# Designing a minibinder against guanylate kinase

The target is guanylate kinase from Pseudomonadota.

Target sequence: MAAGQDVILEIDWQGAQQVRDQMPEAVSIFILPPSRDELERRLASRGTDEHAVIARRMRDAVSEMTHYHEYDYLVVNDDFTTALQELQSLVISRRLSRPVMSERHAPLLAALLSQAPAVE

Starting binder: QPKSAREKLIEEALKKARRSDNPDARLILVKGTAPGDPDSEEYEPQRRLAELLAEFMAQYSNAVMFSQDRGELHVYSVPPARRRQ

Predicted starting complex, target first:
Amino acid sequence: MAAGQDVILEIDWQGAQQVRDQMPEAVSIFILPPSRDELERRLASRGTDEHAVIARRMRDAVSEMTHYHEYDYLVVNDDFTTALQELQSLVISRRLSRPVMSERHAPLLAALLSQAPAVE
Amino acid sequence: QPKSAREKLIEEALKKARRSDNPDARLILVKGTAPGDPDSEEYEPQRRLAELLAEFMAQYSNAVMFSQDRGELHVYSVPPARRRQ
Repeated sequence: MAAGQDVILEIDWQGAQQVRDQMPEAVSIFILPPSRDELERRLASRGTDEHAVIARRMRDAVSEMTHYHEYDYLVVNDDFTTALQELQSLVISRRLSRPVMSERHAPLLAALLSQAPAVE
Repeated sequence: QPKSAREKLIEEALKKARRSDNPDARLILVKGTAPGDPDSEEYEPQRRLAELLAEFMAQYSNAVMFSQDRGELHVYSVPPARRRQ
């Protein structure tokens, strides 16, 4: 009945720290651009923004990225399909952890670990 | 006294994560940079990340997303419509 619901919170590094303080088991992922040049291109692309605005956005992005070491996982967002698969893999891997799987499959484990029959 | 937009967003996400009776429910923190082409306002630079996460959520099961943008905001993703294949 109750299909578990993952909660995804996209938030800055300050918020991530606050969440970790209150829920240390939260899993954190930082999604990086594939290169500095590509980041700058994306921030500058066709918006006709003033140079100063683009420069500010670049500084803000770099400032955020200096906190990458605080996160549990890093994913590079280059190819969309690849990045999607990597996110899926991280979530699936997390759900396969022994604590999670032990709880989910406690009845199975109890059955498997009951008095093992003698080999014939 | 008044809670900031960030604090309110965190409070709502934590409340949702803590209410789940399913041990598989998890709080996943994501931060990204502007990954795509921003054809419109500054919010648009985050749009590619939101689309990536929404597509991710649609493939699994029920997931809900809360998203900060300029100190406030969230994106919802309602489970699905099923499938096609």

Every structure and outcome here is computed, and none comes from a binding measurement.

## The first strand and its surroundings

Trial 1. Does the substitution L29K strengthen binding to the target?

Prediction: No, binding gets far weaker. On the binder's first strand, L29 nestles among target L9, A16, V19, A26 and S28, while its backbone pairs with target V27 and I29. With lysine, no reliable bound arrangement emerges, probably because burying a charge in this mostly oily pocket is costly. The starting design remains the template, meaning the best design so far, on which each trial builds.

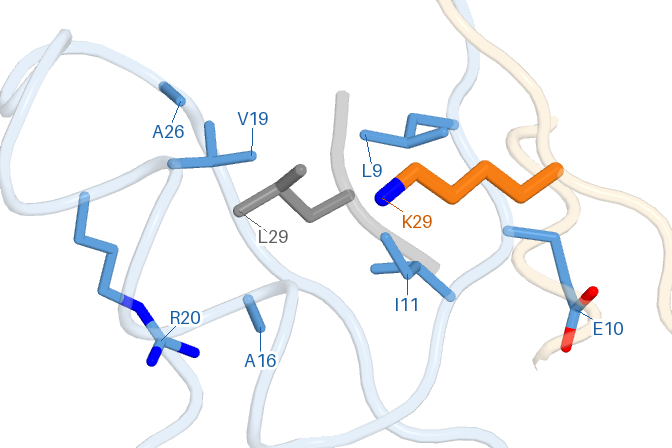
L29K overlaid on the earlier pose, with the old side chain gray, the new one orange, and target residues including L9, A16, V19 and A26 blue. Dashes in these pictures mark polar contacts in a single prediction; the text counts only contacts that most of the models share.

Trial 2. Would K31G give a better binder than the template?

Prediction: Yes, a better binder. Further along the strand, K31 lies against target D12, F30, E64 and Y71. Glycine gives up those contacts but keeps the backbone hydrogen bonds to target I29 and I31. Despite the nearby acids, the long lysine may cost more to accommodate than it returns. K31G joins the template.

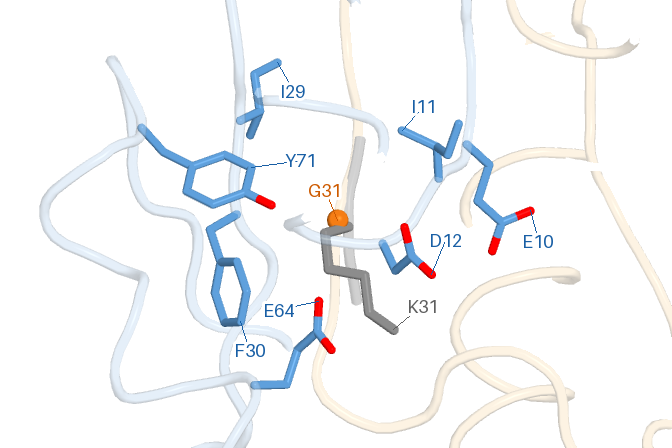
K31G beside target D12, F30, E64 and Y71.

Trial 3. Consider D21F. Does it raise, lower or preserve binding?

Prediction: It lowers binding. In a binder loop, D21 only grazes target E103, and phenylalanine merely brushes target G4. A large hydrophobic ring with little to bury against is plausibly a poor trade for a water-friendly aspartate, so D21 stays.

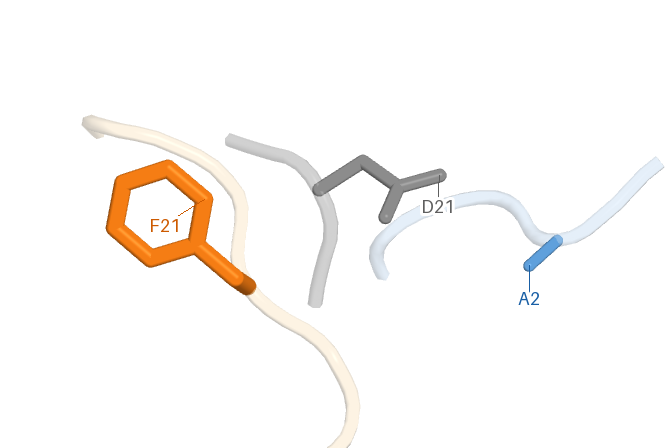
D21F with target A2.

Trial 4. Evaluate A13M with G32L: better binder, worse binder or equivalent?

Prediction: A worse binder. In the binder's first helix, A13 touches target L9, and methionine also reaches V7 and V19. Just past the first strand, G32 skims target F30, I31 and E64, whereas leucine meets E10. Crowding or the loss of glycine's flexibility could outweigh the added contacts, but neither substitution can be blamed alone. Both are dropped.

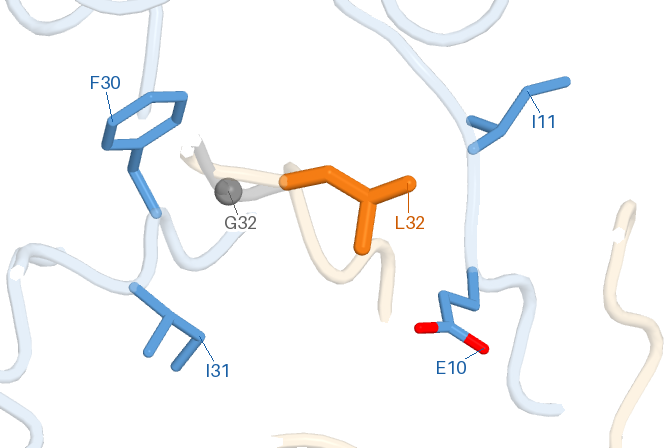
G32L among target E10, I11, F30 and I31.

Trial 5. Does L29F tighten the binder's hold on the target?

Prediction: No, binding stays about the same. Phenylalanine keeps the leucine's pocket contacts and backbone pairing, and adds target R20, V27 and Y71. The pocket that rejects lysine seems to have room for a larger hydrophobic group, without rewarding it. The template keeps leucine.

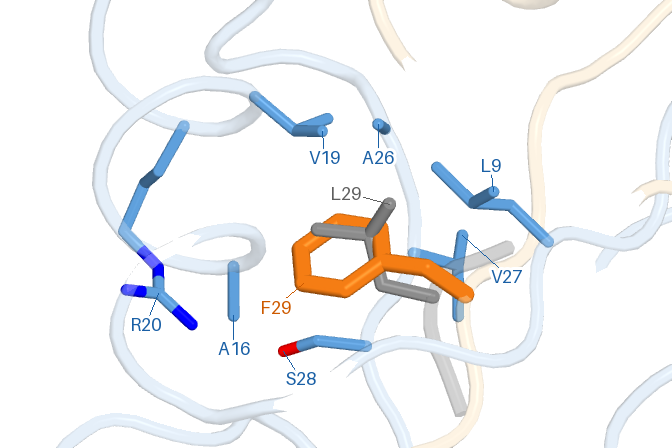
L29F surrounded by target L9, A16, V19, R20 and A26.

## The first helix and the paired strands

Trial 6. Would ordering K16E get you a better binder?

Prediction: No, an equivalent one. Lysine and glutamate both rest against target V7 from the binder's first helix. Valine is uncharged, so the contact probably relies on the hydrocarbon stem that both side chains offer. K16 stays.

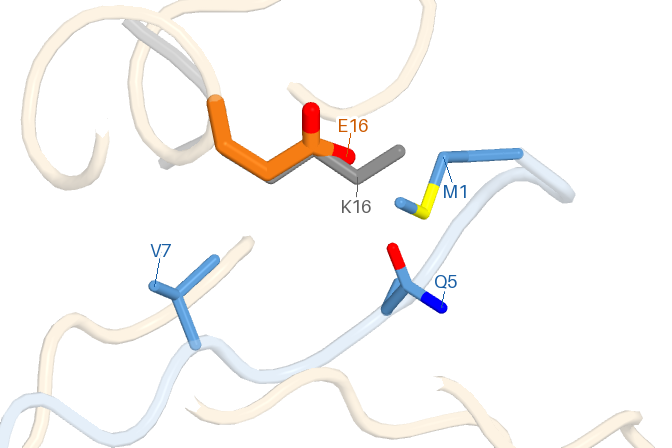
K16E near target M1, Q5 and V7.

Trial 7. Consider L27E. Is binding raised, lowered or preserved?

Prediction: It is lowered sharply. On the first strand, L27 sits against target V7, M23 and A26. Glutamate retains target M23 and the backbone bond to V27 but loses the others, and the binder shifts position. The likely cause is a charge forced into a nonpolar patch. The substitution is discarded.

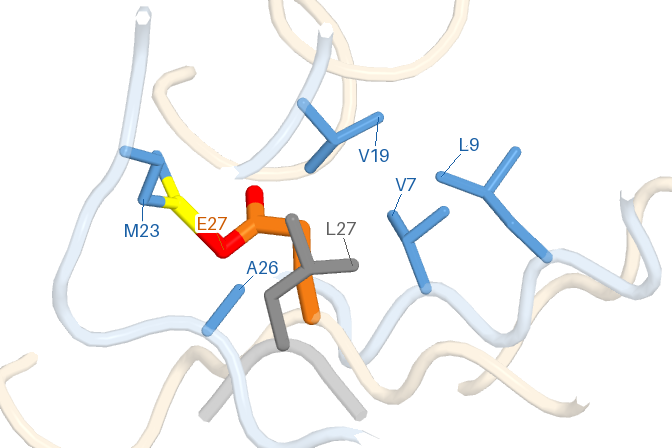
L27E among target V7, L9, V19, M23 and A26.

Trial 8. Evaluate G31N: better, worse or equivalent?

Prediction: Equivalent. Asparagine touches target F30 and Y71, as the original lysine does, and keeps the backbone bond to target I29 while losing the one to I31. These changes may offset each other. Both shorter residues appear to suit this strand position better than lysine, and glycine remains.

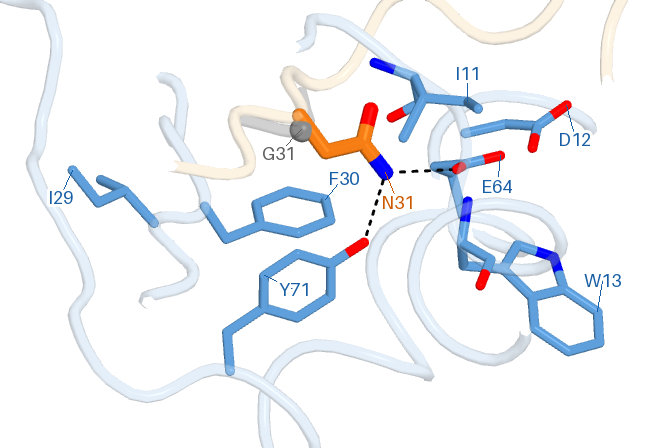
G31N beside target I29, F30, E64 and Y71.

Trial 9. Does F66I strengthen binding?

Prediction: No, binding is about unchanged. On the binder's second strand, F66 touches target V7 and pairs through its backbone with I8 and E10. Isoleucine preserves all of this and also reaches target L9, suggesting that an aromatic ring is optional here. The template keeps F66.

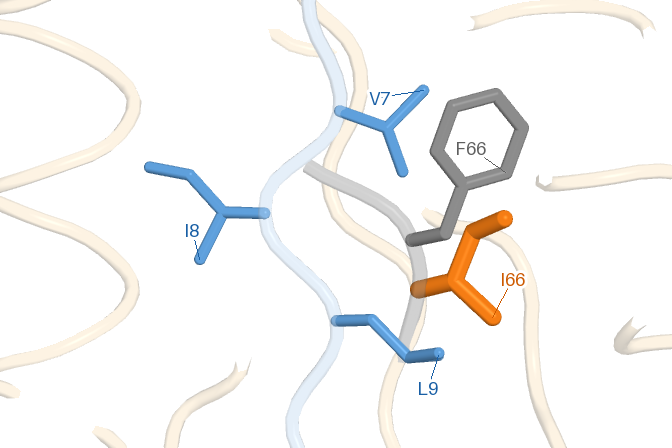
F66I alongside target V7, I8 and L9.

Trial 10. Would L9Y make a better binder than the template?

Prediction: No, a comparable one. The binder's L9, in its first helix, meets the target's own L9. Tyrosine holds that contact, extends to target E10 and I11, and hydrogen-bonds to the E10 backbone. The contacts do not explain why this brings no gain. Leucine stays.

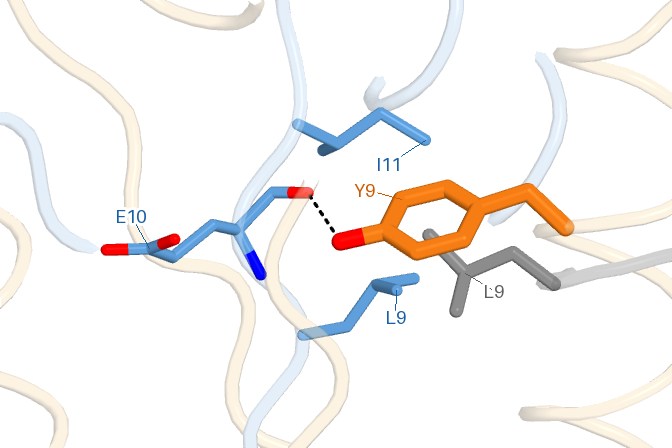
Binder substitution L9Y with target L9, E10 and I11.

## Around both helices

Trial 11. Consider L29V with R48F. Does the pair raise, lower or preserve binding?

Prediction: It preserves binding. In the first-strand pocket, valine keeps target A16, V19 and S28 but no longer reaches L9 or A26. In the second helix, R48 has no lasting partner, while phenylalanine meets target N77 and F80. Each change could be neutral, or one could compensate for the other. Neither is carried forward.

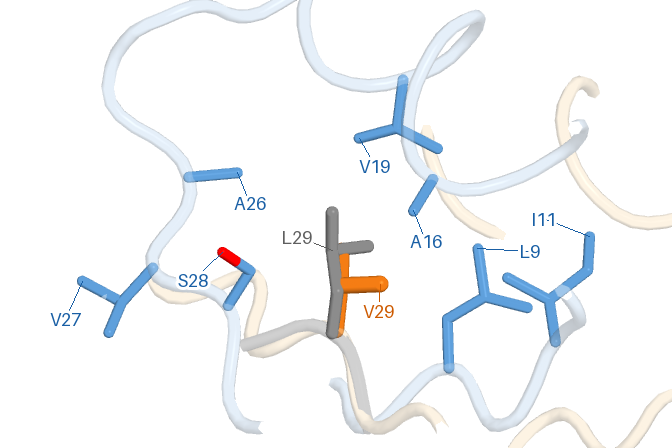
L29V among target L9, A16, V19, A26 and S28.

Trial 12. Evaluate E51N: is the binder better, worse or equivalent?

Prediction: Equivalent. Neither glutamate nor asparagine at this second-helix position engages the target consistently, which probably explains why removing the charge matters little. The template is unchanged.

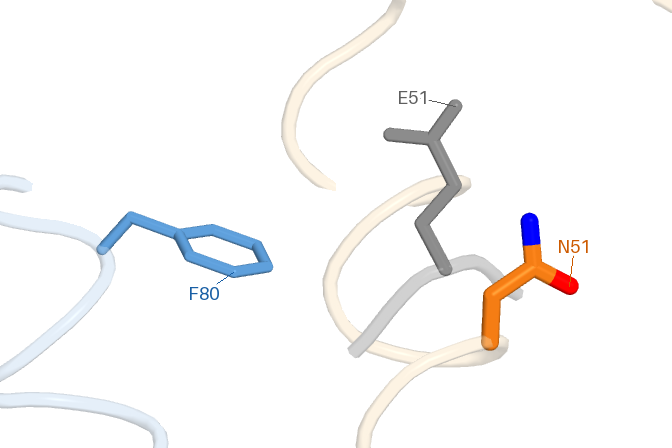
E51N with target F80.

Trial 13. Does L14D strengthen binding to the target?

Prediction: No, binding gets weaker. From the first helix, L14 leans on target Q22 and M23. Aspartate keeps only M23, and binder R18 loses its own contact with that methionine. A short, charged side chain probably covers this surface poorly, and aspartate is also less favorable in helices. L14 stays.

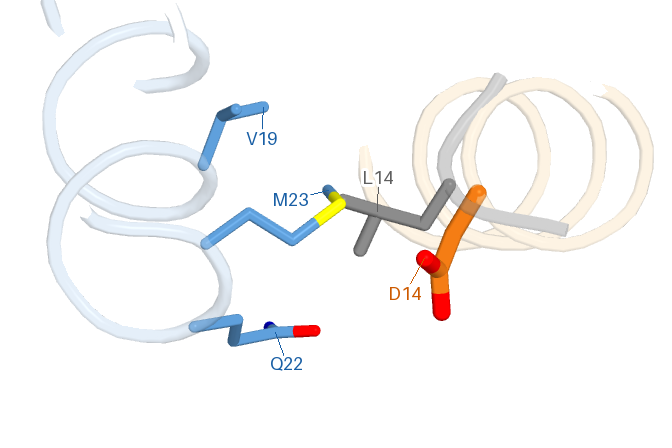
L14D beside target V19, Q22 and M23.

## The loops, the strands and the second helix

Trial 14. Would ordering T33V with N62R get you a better binder?

Prediction: Yes, a better binder. In the loop after the first strand, T33 contacts target P33 and M65. Valine replaces its hydroxyl with a methyl and adds target A61, a plausible fit for this nonpolar patch. In another binder loop, R62 keeps the asparagine's contact with target Q5 and backbone bond to D6. Elsewhere, binder R47 picks up target E10. Neither substitution is tested alone, so the credit goes to the pair, and both join the template.

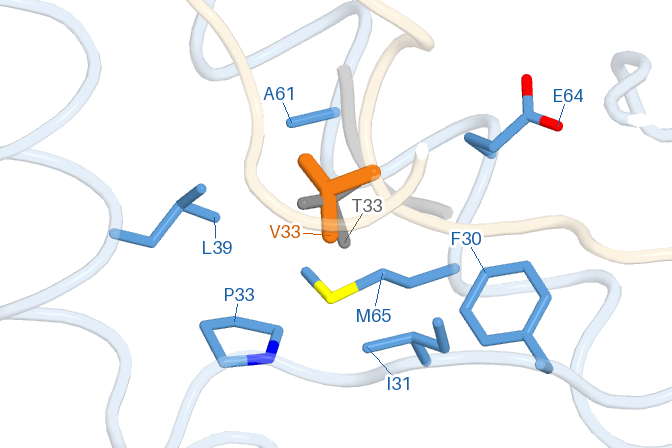
T33V among target P33, A61, E64 and M65.

Trial 15. Consider V30I. Does binding rise, fall or hold?

Prediction: It holds. On the first strand, both residues touch target I31 and make backbone bonds to target L9 and I11. The longer isoleucine also reaches target I8, but valine apparently fills the space well enough and is retained.

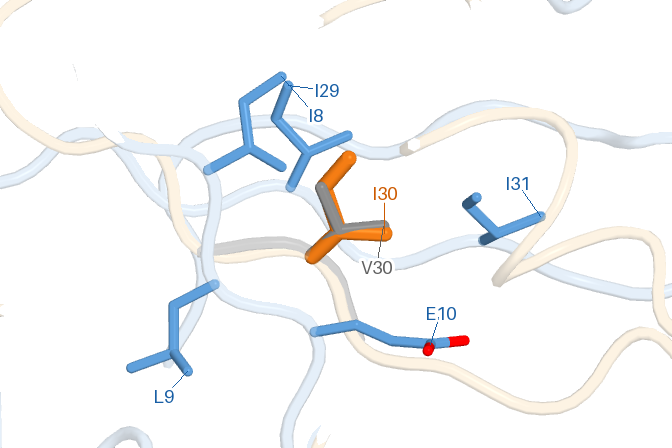
V30I with target I8, L9, I29 and I31.

Trial 16. Evaluate P45Y: better binder, worse binder or equivalent?

Prediction: A far worse binder. In the second helix, P45 rests on target F80. Tyrosine instead lies against target P33 and R42, while binder R47 loses target E10 and binder D24 loses target V100. Replacing a compact, rigid proline with a bulky ring may disturb how the helix seats. Proline stays.

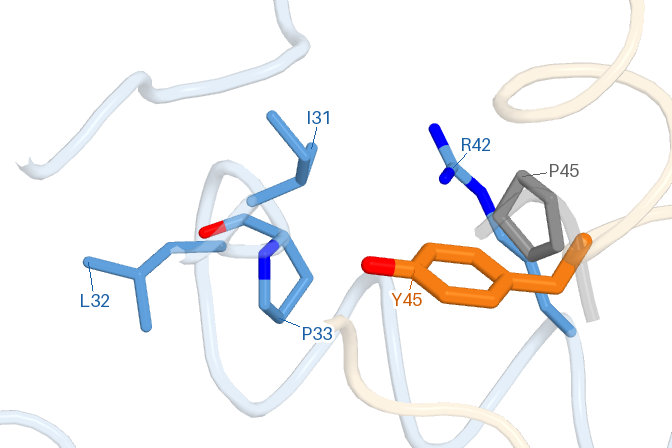
P45Y with target I31, L32, P33 and R42, the old binder overlaid on the new pose.

Trial 17. Do I28T and F66Y together strengthen binding?

Prediction: No, binding weakens. On the first strand, threonine keeps the isoleucine's backbone bonds to target V7 and L9 and its contact with I29, and adds a hydrogen bond to target R94. On the second, F66 touches target V7 and L9 and pairs with I8 and E10, yet tyrosine holds none of these steadily. Both substitutions bring hydroxyls into nonpolar surroundings, so either could be responsible. Neither is kept.

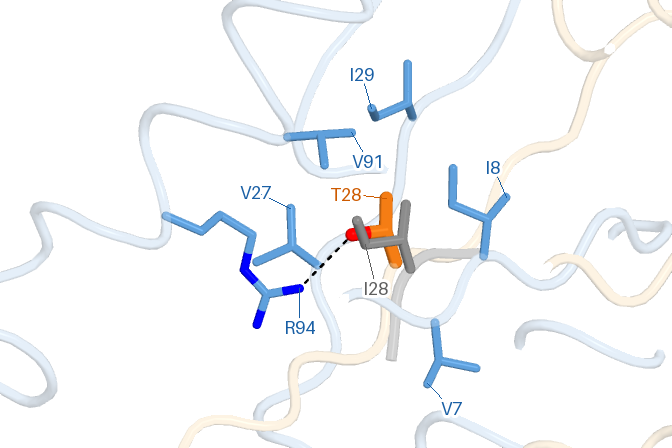
I28T near target V7, I8, I29 and R94.

Trial 18. Would N22E give a better binder than the template?

Prediction: No, an equivalent one. The binder's loop residue N22 makes only glancing contact with target V100, and glutamate finds no regular partner. There seems to be little to lose or gain in this exchange, and N22 remains.

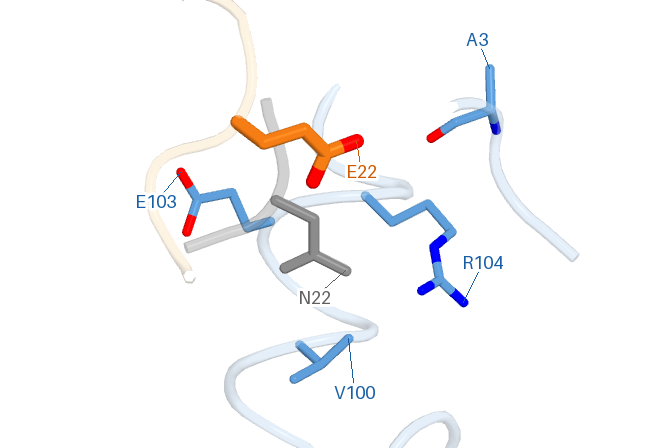
N22E with target A3, V100, E103 and R104.

Trial 19. Consider Q46R. Does it raise, lower or preserve binding?

Prediction: It raises binding. In the second helix, Q46 touches target I31. Arginine instead lies along target E10 and forms a salt bridge with it. Binder A50 also gains contact with that glutamate, while binder R47 lets go of it. Giving an interface acid an oppositely charged partner is the likely benefit. Q46R joins the template.

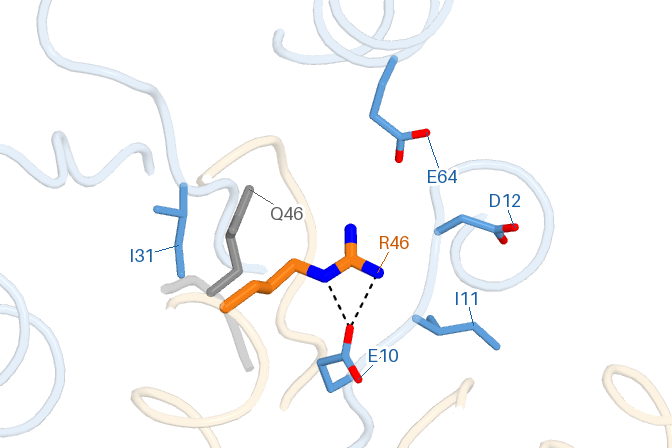
Q46R with target E10, D12, I31 and E64.

## What this target wants from a binder

The best design carries K31G, T33V, Q46R and N62R, and is predicted to be a far better binder than the starting one.

Best design: QPKSAREKLIEEALKKARRSDNPDARLILVGGVAPGDPDSEEYEPRRRLAELLAEFMAQYSRAVMFSQDRGELHVYSVPPARRRQ

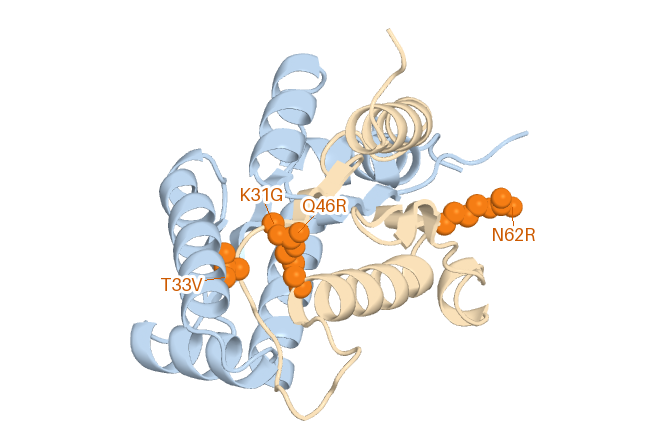
The whole final complex, with the target pale blue, the binder pale orange and the side chains that differ from the start as orange spheres.

The predictions favor an interface built on backbone pairing and lined with hydrophobic side chains. Binder residues 26 to 31 pair with target stretches V7 to I11 and V27 to I31, while binder V64, F66 and Q68 pair along target D6 to E10. Binder positions 27 and 29 do best uncharged and oily: leucine at 27, and leucine or phenylalanine at 29. Position 30 accepts valine or isoleucine, position 66 accepts phenylalanine or isoleucine, and position 31 prefers glycine or asparagine to lysine.

Around those strands, the predictions favor leucine at binder position 14 against target Q22 and M23, proline over tyrosine at 45, and arginine at 46 opposite target E10. Valine at 33 and arginine at 62 are favored as a pair. Binder L49, L52, L53 and F56 cover the target helix running from F80 to I92, though no trial tests them.

The modelled results argue most strongly against lysine at binder position 29, glutamate at 27 and a bulky tyrosine at 45. They also discourage aspartate at 14, phenylalanine at 21, and the combinations A13M with G32L and I28T with F66Y. Extra contacts alone are a poor guide: several larger side chains touch more of the target with no predicted gain, while trimming binder K31 to glycine helps.